Biochemist: One glutamine stands out at this site, a polar side chain in the middle of a largely greasy helical face. The target is an acyl carrier protein from Paenibacillus, and the binder is a 94-residue miniprotein.

Target sequence: MNITTIVEDAIRKVLEVPENHPLNEGLLENGINSLRFIQLVIELELQLDIEFSDEYLSEDNLSTITIEEFSNYIINNFGISNQG

Starting binder: SNNRPLTKKEKEVKAEIKKVAKKVLKKIKDPEVAKGFAYNVELLGKLHDPRKQLKGGILYNKLLAKDQANKDPKLAKALKETVKIFKKLQKRLN

The predicted pose of the binder on its target:
């Protein structure tokens, strides 16, 4: 399981772009505003069977967070191990 | 678990969420806003547990109401009313 790849694919779903669409480093740079971020979160909650906290879902994080940082947050806060 | 049977009350709450969301969707004039709202309703509907569905619905409707406050104040008011309805539904499940 590669969490960064799962996050990237979910971003592409929310943006309605092709599977191989190149992504910028930042969530906001890619067009993930606060409303799209909620859609991204729900997509990931469904796929990973996790629940993001209300505190983390605040808008304050979106302006600067990268895909890598968001992926690392998921790994660290939900105890998801990389497999293989 | 996602496969556990829902109680009668949980089924009723999921039906009420869908009913309220359909009413709000009909009030959305901007097609891009309607598309985003409909997608969110679809995703939330996939959540088995109505408590998780309500939590996500409250958050999305709050954020959309804030986004629409100057653009479509009547819709923003309807979204705030939806949040109140969802909070009442949360209490029914307690």
């Amino acid at each position: 399981m590669n969490i960064t790849t799962i996050v990237e694919d979910a971003i592409r779903k929310v943006l309605e772009v092709p599977e191989n669409h190149p992504l910028n480093e930042g969530l906001l740079e890619n067009g993930i505003n606060s409303l799209r971020f909620i859609q991204l979160v729900i997509e990931l909650e469904l796929q990973l069977d996790i629940e993001f906290s209300d505190e983390y879902l605040s808008e304050d994080n979106l302006s600067t967070i990268t895909i890598e940082e968001f992926s690392n947050y998921i790994i660290n806060n939900f105890g998801i191990s990389n497999q293989g | 678990s996602n496969n556990r049977p829902l109680t009668k009350k949980e089924k009723e709450v999921k039906a009420e969420i869908k009913k309220v969301a359909k009413k709000v969707l009909k009030k959305i004039k901007d097609p891009e806003v309607a598309k985003g709202f409909a997608y969110n309703v679809e995703l939330l509907g996939k959540l088995h547990d109505p408590r998780k569905q309500l939590k996500g619905g409250i958050l999305y409707n709050k954020l959309l109401a804030k986004d629409q406050a100057n653009k479509d104040p009547k819709l923003a008011k309807a979204l705030k009313e939806t949040v109140k309805i969802f909070k009442k539904l949360q209490k029914r499940l307690n």

Structural biologist: Every structure and binding outcome here is computed, not measured. That glutamine is the target's Gln39, which hydrogen-bonds to the backbone of binder Gly36. The binder's second and third helices cover the target's Leu35, Ile38 and Ile42, with salt bridges at the edges. Each design is compared with the running best, initially this starting binder.

Biochemist: If the binder carries Lys46→Ile, does its binding get stronger?

Structural biologist: No, it is predicted to weaken sharply. Binder Lys46, at the end of the second helix, rests against target Leu46. With isoleucine, no reliable bound arrangement emerges. Lysine's long, flexible hydrocarbon stem may reach that leucine in a way a short, branched side chain cannot.

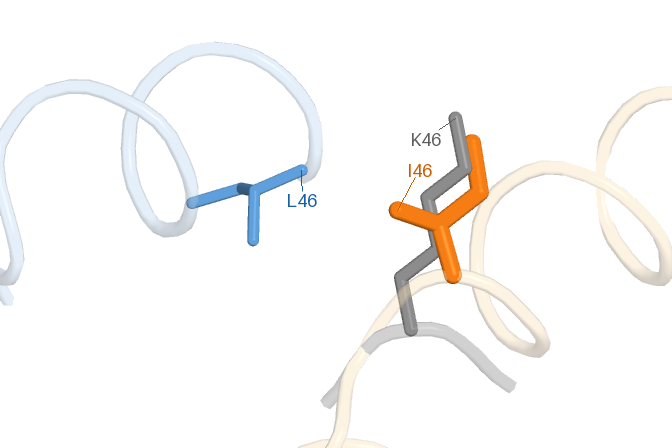
Lys46→Ile beside target Leu46, with the old side chain gray, the new one orange and the target's residues blue. The close-ups each come from a single predicted structure, whose polar contacts are dashed; a bond that most other predictions lack is treated as absent in the text.

Biochemist: I only want substitutions that improve binding. Does Leu47→Ile qualify?

Structural biologist: It doesn't; predicted binding drops steeply. Binder Leu47, in the loop after that helix, also leans on target Leu46, and the isoleucine design cannot be placed with confidence. The two residues are equally greasy, so I suspect shape: isoleucine branches right beside the backbone.

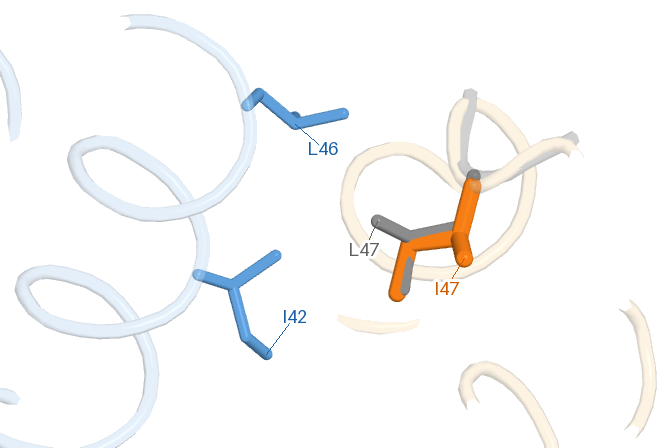
Leu47→Ile, laid onto the earlier design's pose, with target Ile42 and Leu46.

Biochemist: Characterise the effect of Lys35→Arg.

Structural biologist: Neutral: predicted binding is about the same. Binder Lys35, in the second helix, forms a salt bridge with Glu16 in a target loop. Arginine keeps the charge but makes no lasting contact, which suggests this bridge contributes little.

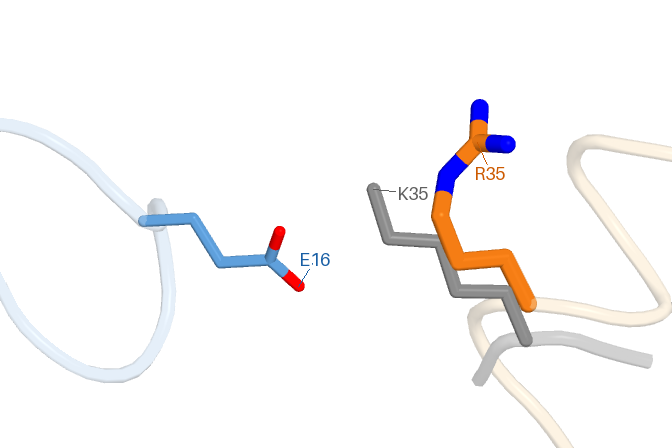
Lys35→Arg with target Glu16.

Biochemist: What does Lys55→Asn do to the bound state?

Structural biologist: It is predicted to destabilise it. From the third helix, binder Lys55 forms salt bridges with both Glu51 and Asp54 of the target. Asparagine, shorter and uncharged, only grazes them, and losing those bridges probably explains the cost.

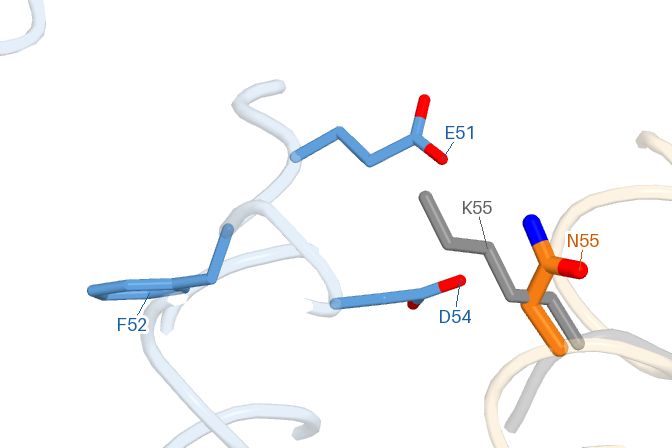
Lys55→Asn with target Glu51, Phe52 and Asp54.

Biochemist: With Tyr39→Trp, does the binder become less sticky?

Structural biologist: Yes, less sticky, by prediction. Binder Tyr39, in the second helix, lies against target Val14 and Gln39. Tryptophan leaves the binding mode uncertain. Its double ring may fit poorly where tyrosine's single ring sits.

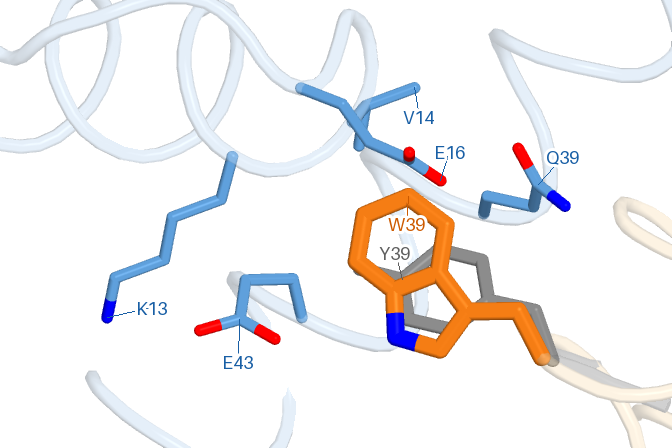
Tyr39→Trp with target residues including Val14 and Gln39.

Biochemist: Would Leu43→Ile strengthen binding?

Structural biologist: No, it is expected to weaken instead. Binder Leu43, one helical turn further on, nestles among target Gln39, Ile42 and Glu43. Isoleucine yields no trustworthy complex. Its early branch could spoil that fit, and it also suits helices less well than leucine.

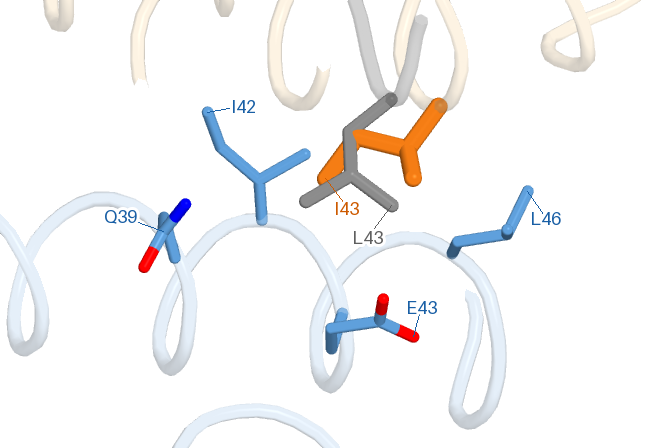
Leu43→Ile with target Gln39, Ile42, Glu43 and Leu46.

Biochemist: Does Tyr39→Gln qualify as an improvement?

Structural biologist: It doesn't; computed binding goes down. Glutamine offers no flat ring to lay over target Val14 and Gln39, and the docking is again uncertain. With both a larger aromatic and a flexible polar residue faring worse, I infer that tyrosine's particular size and shape matter.

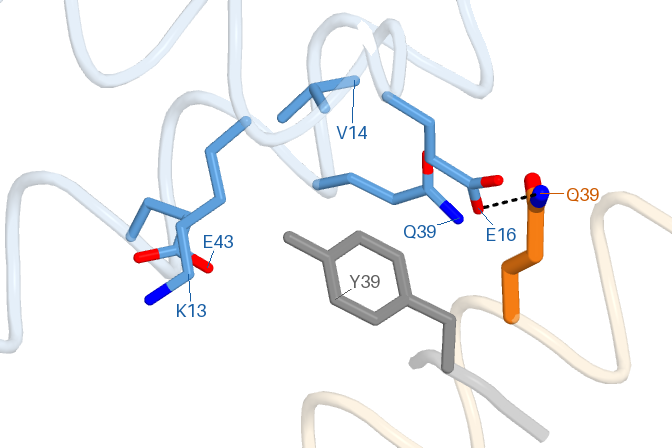
Tyr39→Gln with target residues including Val14 and Gln39.

Biochemist: How would you characterise Lys46→Tyr?

Structural biologist: Unfavourable: predicted binding suffers, though less than with isoleucine. Where lysine touches target Leu46, tyrosine gives no dependable placement. Both replacements remove charge and flexibility, so either could be what matters. A hydrophobic neighbour on the target need not call for a more hydrophobic partner.

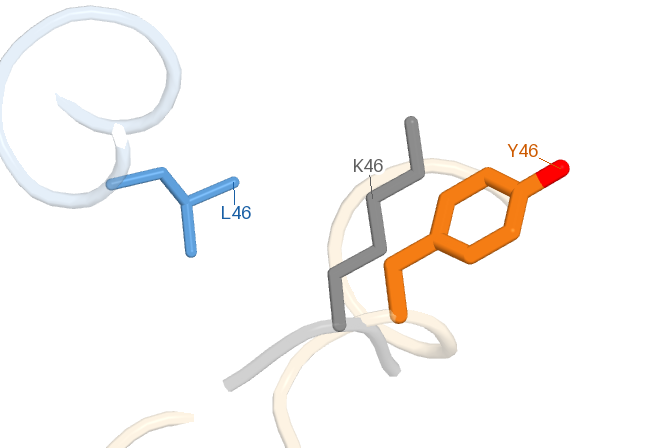
Lys46→Tyr with target Leu46.

Biochemist: What is the impact of Asp67→Arg on the bound state?

Structural biologist: The modelled bound state is essentially unaltered. Binder Asp67, late in the third helix, touches target Leu35. Arginine keeps that contact and adds a hydrogen bond to target Ser34, while binder Leu47 picks up target Ile42. The contacts don't explain why these additions bring no gain.

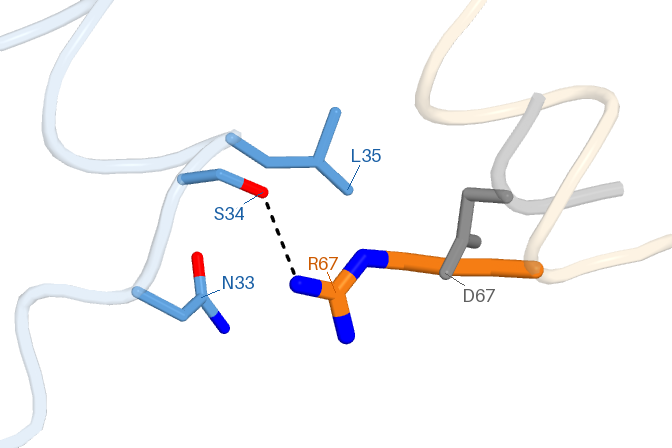
Asp67→Arg with target Asn33, Ser34 and Leu35.

Biochemist: Does Lys55→Ser make the binder less sticky?

Structural biologist: Yes, it is predicted to. Serine has neither the length nor the charge to bridge target Glu51 and Asp54, and the binder no longer settles convincingly. Together with asparagine, that points to a need for a long, positive side chain. The starting binder remains the running best.

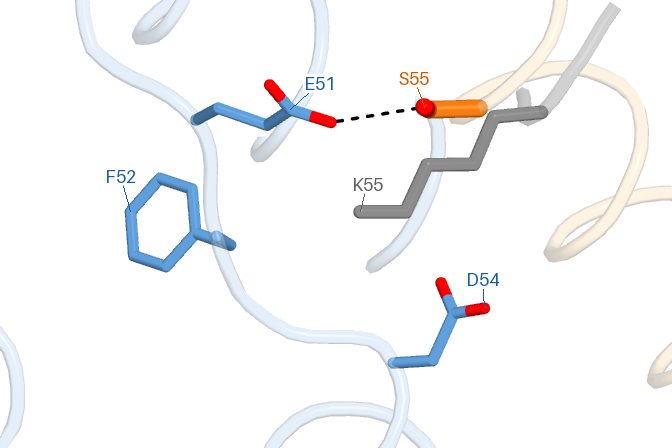
Lys55→Ser with target Glu51, Phe52 and Asp54.

Biochemist: If the binder carries Lys52→Arg, does binding get stronger?

Structural biologist: Yes, it is predicted to get much stronger. Binder Lys52, early in the third helix, hardly reaches target Glu51. Arginine lies against that glutamate, forms salt bridges with it and target Glu45, and hydrogen-bonds to the backbone of target Ile50. The charge is unchanged, so the gain likely comes from the longer reach and the broad guanidinium group, which can serve several partners at once. This design becomes the running best, and Arg52 carries forward.

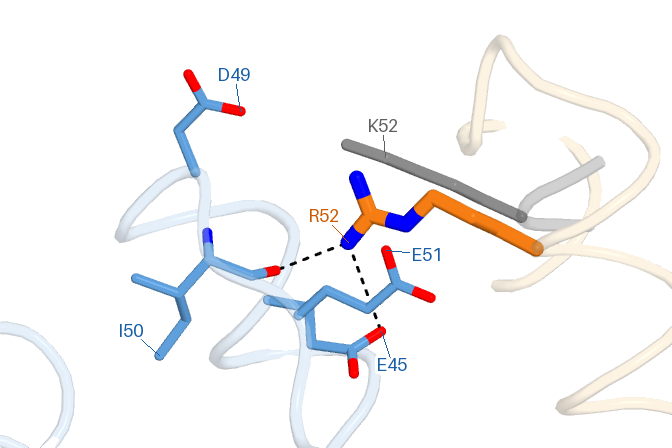
Lys52→Arg with target Glu45, Asp49, Ile50 and Glu51.

Biochemist: Does Leu63→Phe make the cut?

Structural biologist: It doesn't; predicted binding falls. In the running best, Leu63 of the third helix sits against target Ser34, Leu35 and Ile38. Phenylalanine touches the same residues, so the contacts alone don't account for the drop. The rigid ring may simply be too bulky.

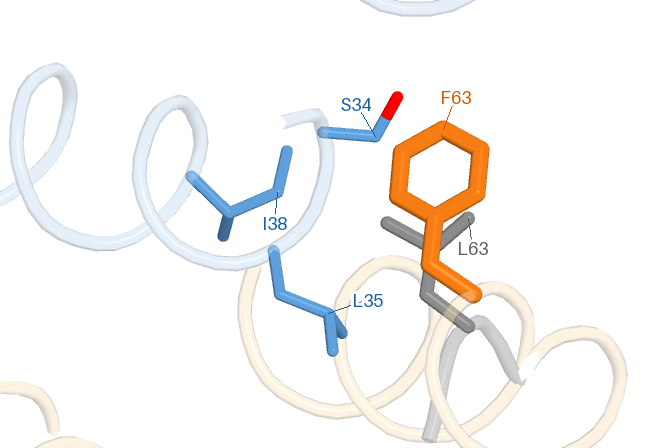
Leu63→Phe with target Ser34, Leu35 and Ile38.

Biochemist: Characterise the effect of Gly56→Tyr.

Structural biologist: Favourable: predicted binding improves. Binder Gly56, in the third helix, has no side chain and only skims target Ile38. Tyrosine reaches target Ile38, Val41, Ile42, Glu45 and Leu57, and hydrogen-bonds to that glutamate. It seems to fill a vacant hydrophobic hollow while offering its hydroxyl to the acidic rim. That apparently outweighs two lost contacts, binder Leu44 with target Ile42 and binder Asp67 with target Leu35. The running best now carries Arg52 and Tyr56.

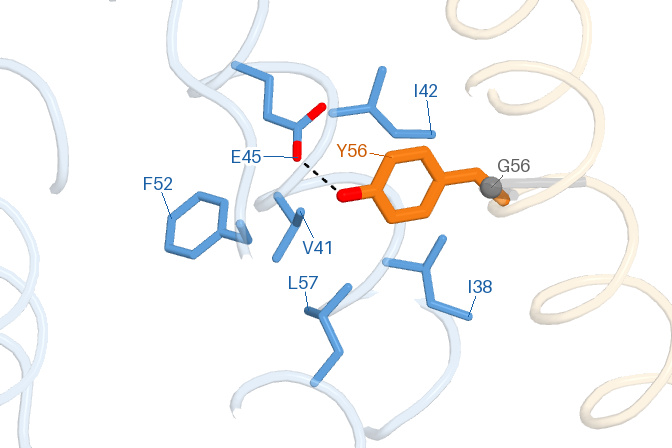
Gly56→Tyr with target Ile38, Val41, Ile42, Glu45, Phe52 and Leu57.

Biochemist: How does Asn40→Tyr affect the bound state?

Structural biologist: It is predicted to be much as before. Binder Asn40, in the second helix, only brushes target Ile38, Gln39 and Ile42, and tyrosine brushes just the glutamine. A large ring seems to add little unless it points into a space it can fill.

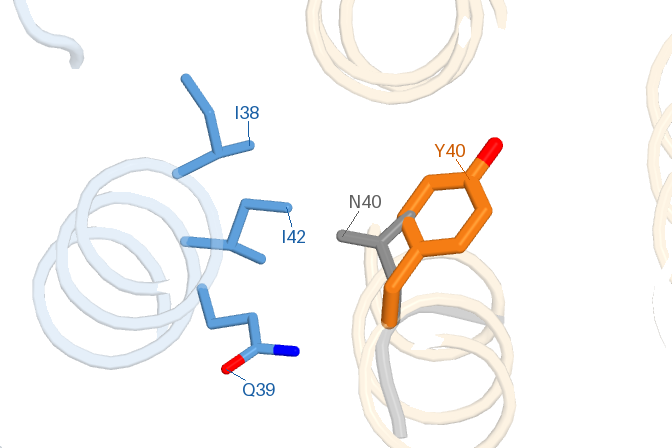
Asn40→Tyr with target Ile38, Gln39 and Ile42.

Biochemist: With Leu63→Ile, is the binder less sticky?

Structural biologist: No, about equally sticky in the prediction. Isoleucine keeps leucine's contacts with target Ser34, Leu35 and Ile38. This position appears to tolerate a change of branching that binder positions 43 and 47 do not.

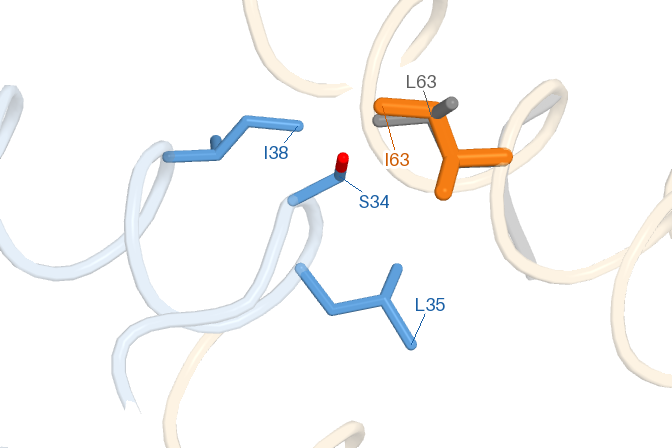
Leu63→Ile with target Ser34, Leu35 and Ile38.

Biochemist: Would Lys35→Arg strengthen binding in the current running best?

Structural biologist: No, predicted binding stays about the same. This time arginine keeps the salt bridge to target Glu16, though it loses lysine's close packing there. The outcome is neutral with or without the bridge, which again suggests a minor contact.

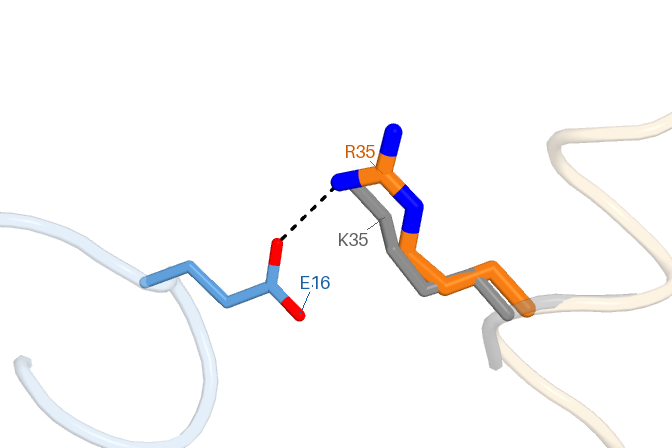
Lys35→Arg, in the binder carrying Arg52 and Tyr56, with target Glu16.

Biochemist: Does Leu63→Asn count as an improvement?

Structural biologist: It doesn't; computed binding is flat. The small, polar asparagine keeps target Leu35 but lets go of Ser34 and Ile38, at no evident cost. Since only phenylalanine does worse here, avoiding bulk seems more important than hydrophobic contact.

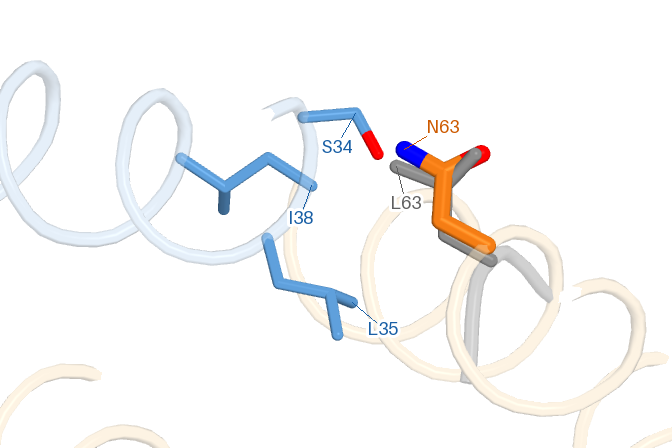
Leu63→Asn with target Ser34, Leu35 and Ile38.

Biochemist: How would you characterise Leu47→Ala?

Structural biologist: Unfavourable: predicted binding suffers. In the running best, binder Leu47 covers target Ile42 and Leu46, whereas alanine scarcely meets that leucine. Binder Leu44 regains target Ile42, but Lys46 loses target Leu46, and Arg52 loses its packing and salt bridge with target Glu51. Given the isoleucine result too, leucine's reach and shape probably help seat this whole end of the interface.

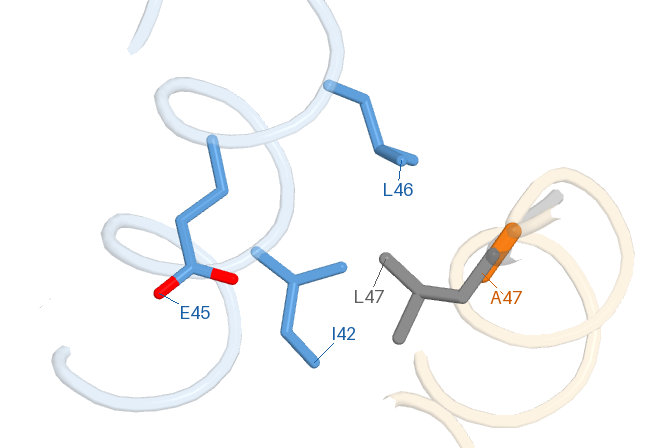
Leu47→Ala with target Ile42, Glu45 and Leu46.

Biochemist: Which design is best overall?

Structural biologist: The one carrying Lys52→Arg and Gly56→Tyr. It is predicted to bind far better than the starting binder, with a confidently modelled interface.

Final binder: SNNRPLTKKEKEVKAEIKKVAKKVLKKIKDPEVAKGFAYNVELLGKLHDPRRQLKYGILYNKLLAKDQANKDPKLAKALKETVKIFKKLQKRLN

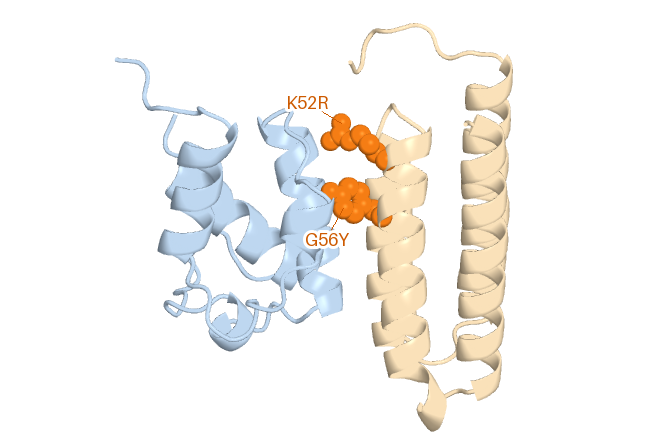
The final complex, target pale blue and binder pale orange, with the side chains that differ from the start as orange spheres.

Biochemist: So what does this target want from a binder?

Structural biologist: The predictions favour a well-fitted hydrophobic centre with positive charge along the acidic edge. On the binder, that means arginine at 52 for target Glu45 and Glu51, lysine at 55 for target Glu51 and Asp54, and tyrosine at 56 to fill the hollow by target Ile38, Val41, Ile42 and Leu57.

They also favour keeping binder Tyr39 over target Val14 and Gln39, Leu43 and Leu47 around target Ile42, and Lys46 against target Leu46, even though that lysine ends up near the like charge of target Lys13. Binder Tyr60 and Leu64 cover target Leu35, but no substitution probes them.

Binder positions 35, 40 and 67 look indifferent to the changes tried, and 63 accepts isoleucine or asparagine. The predictions argue against isoleucine at 43, 46 or 47, tyrosine at 46, alanine at 47, tryptophan or glutamine at 39, short uncharged residues at 55 and a bulky ring at 63.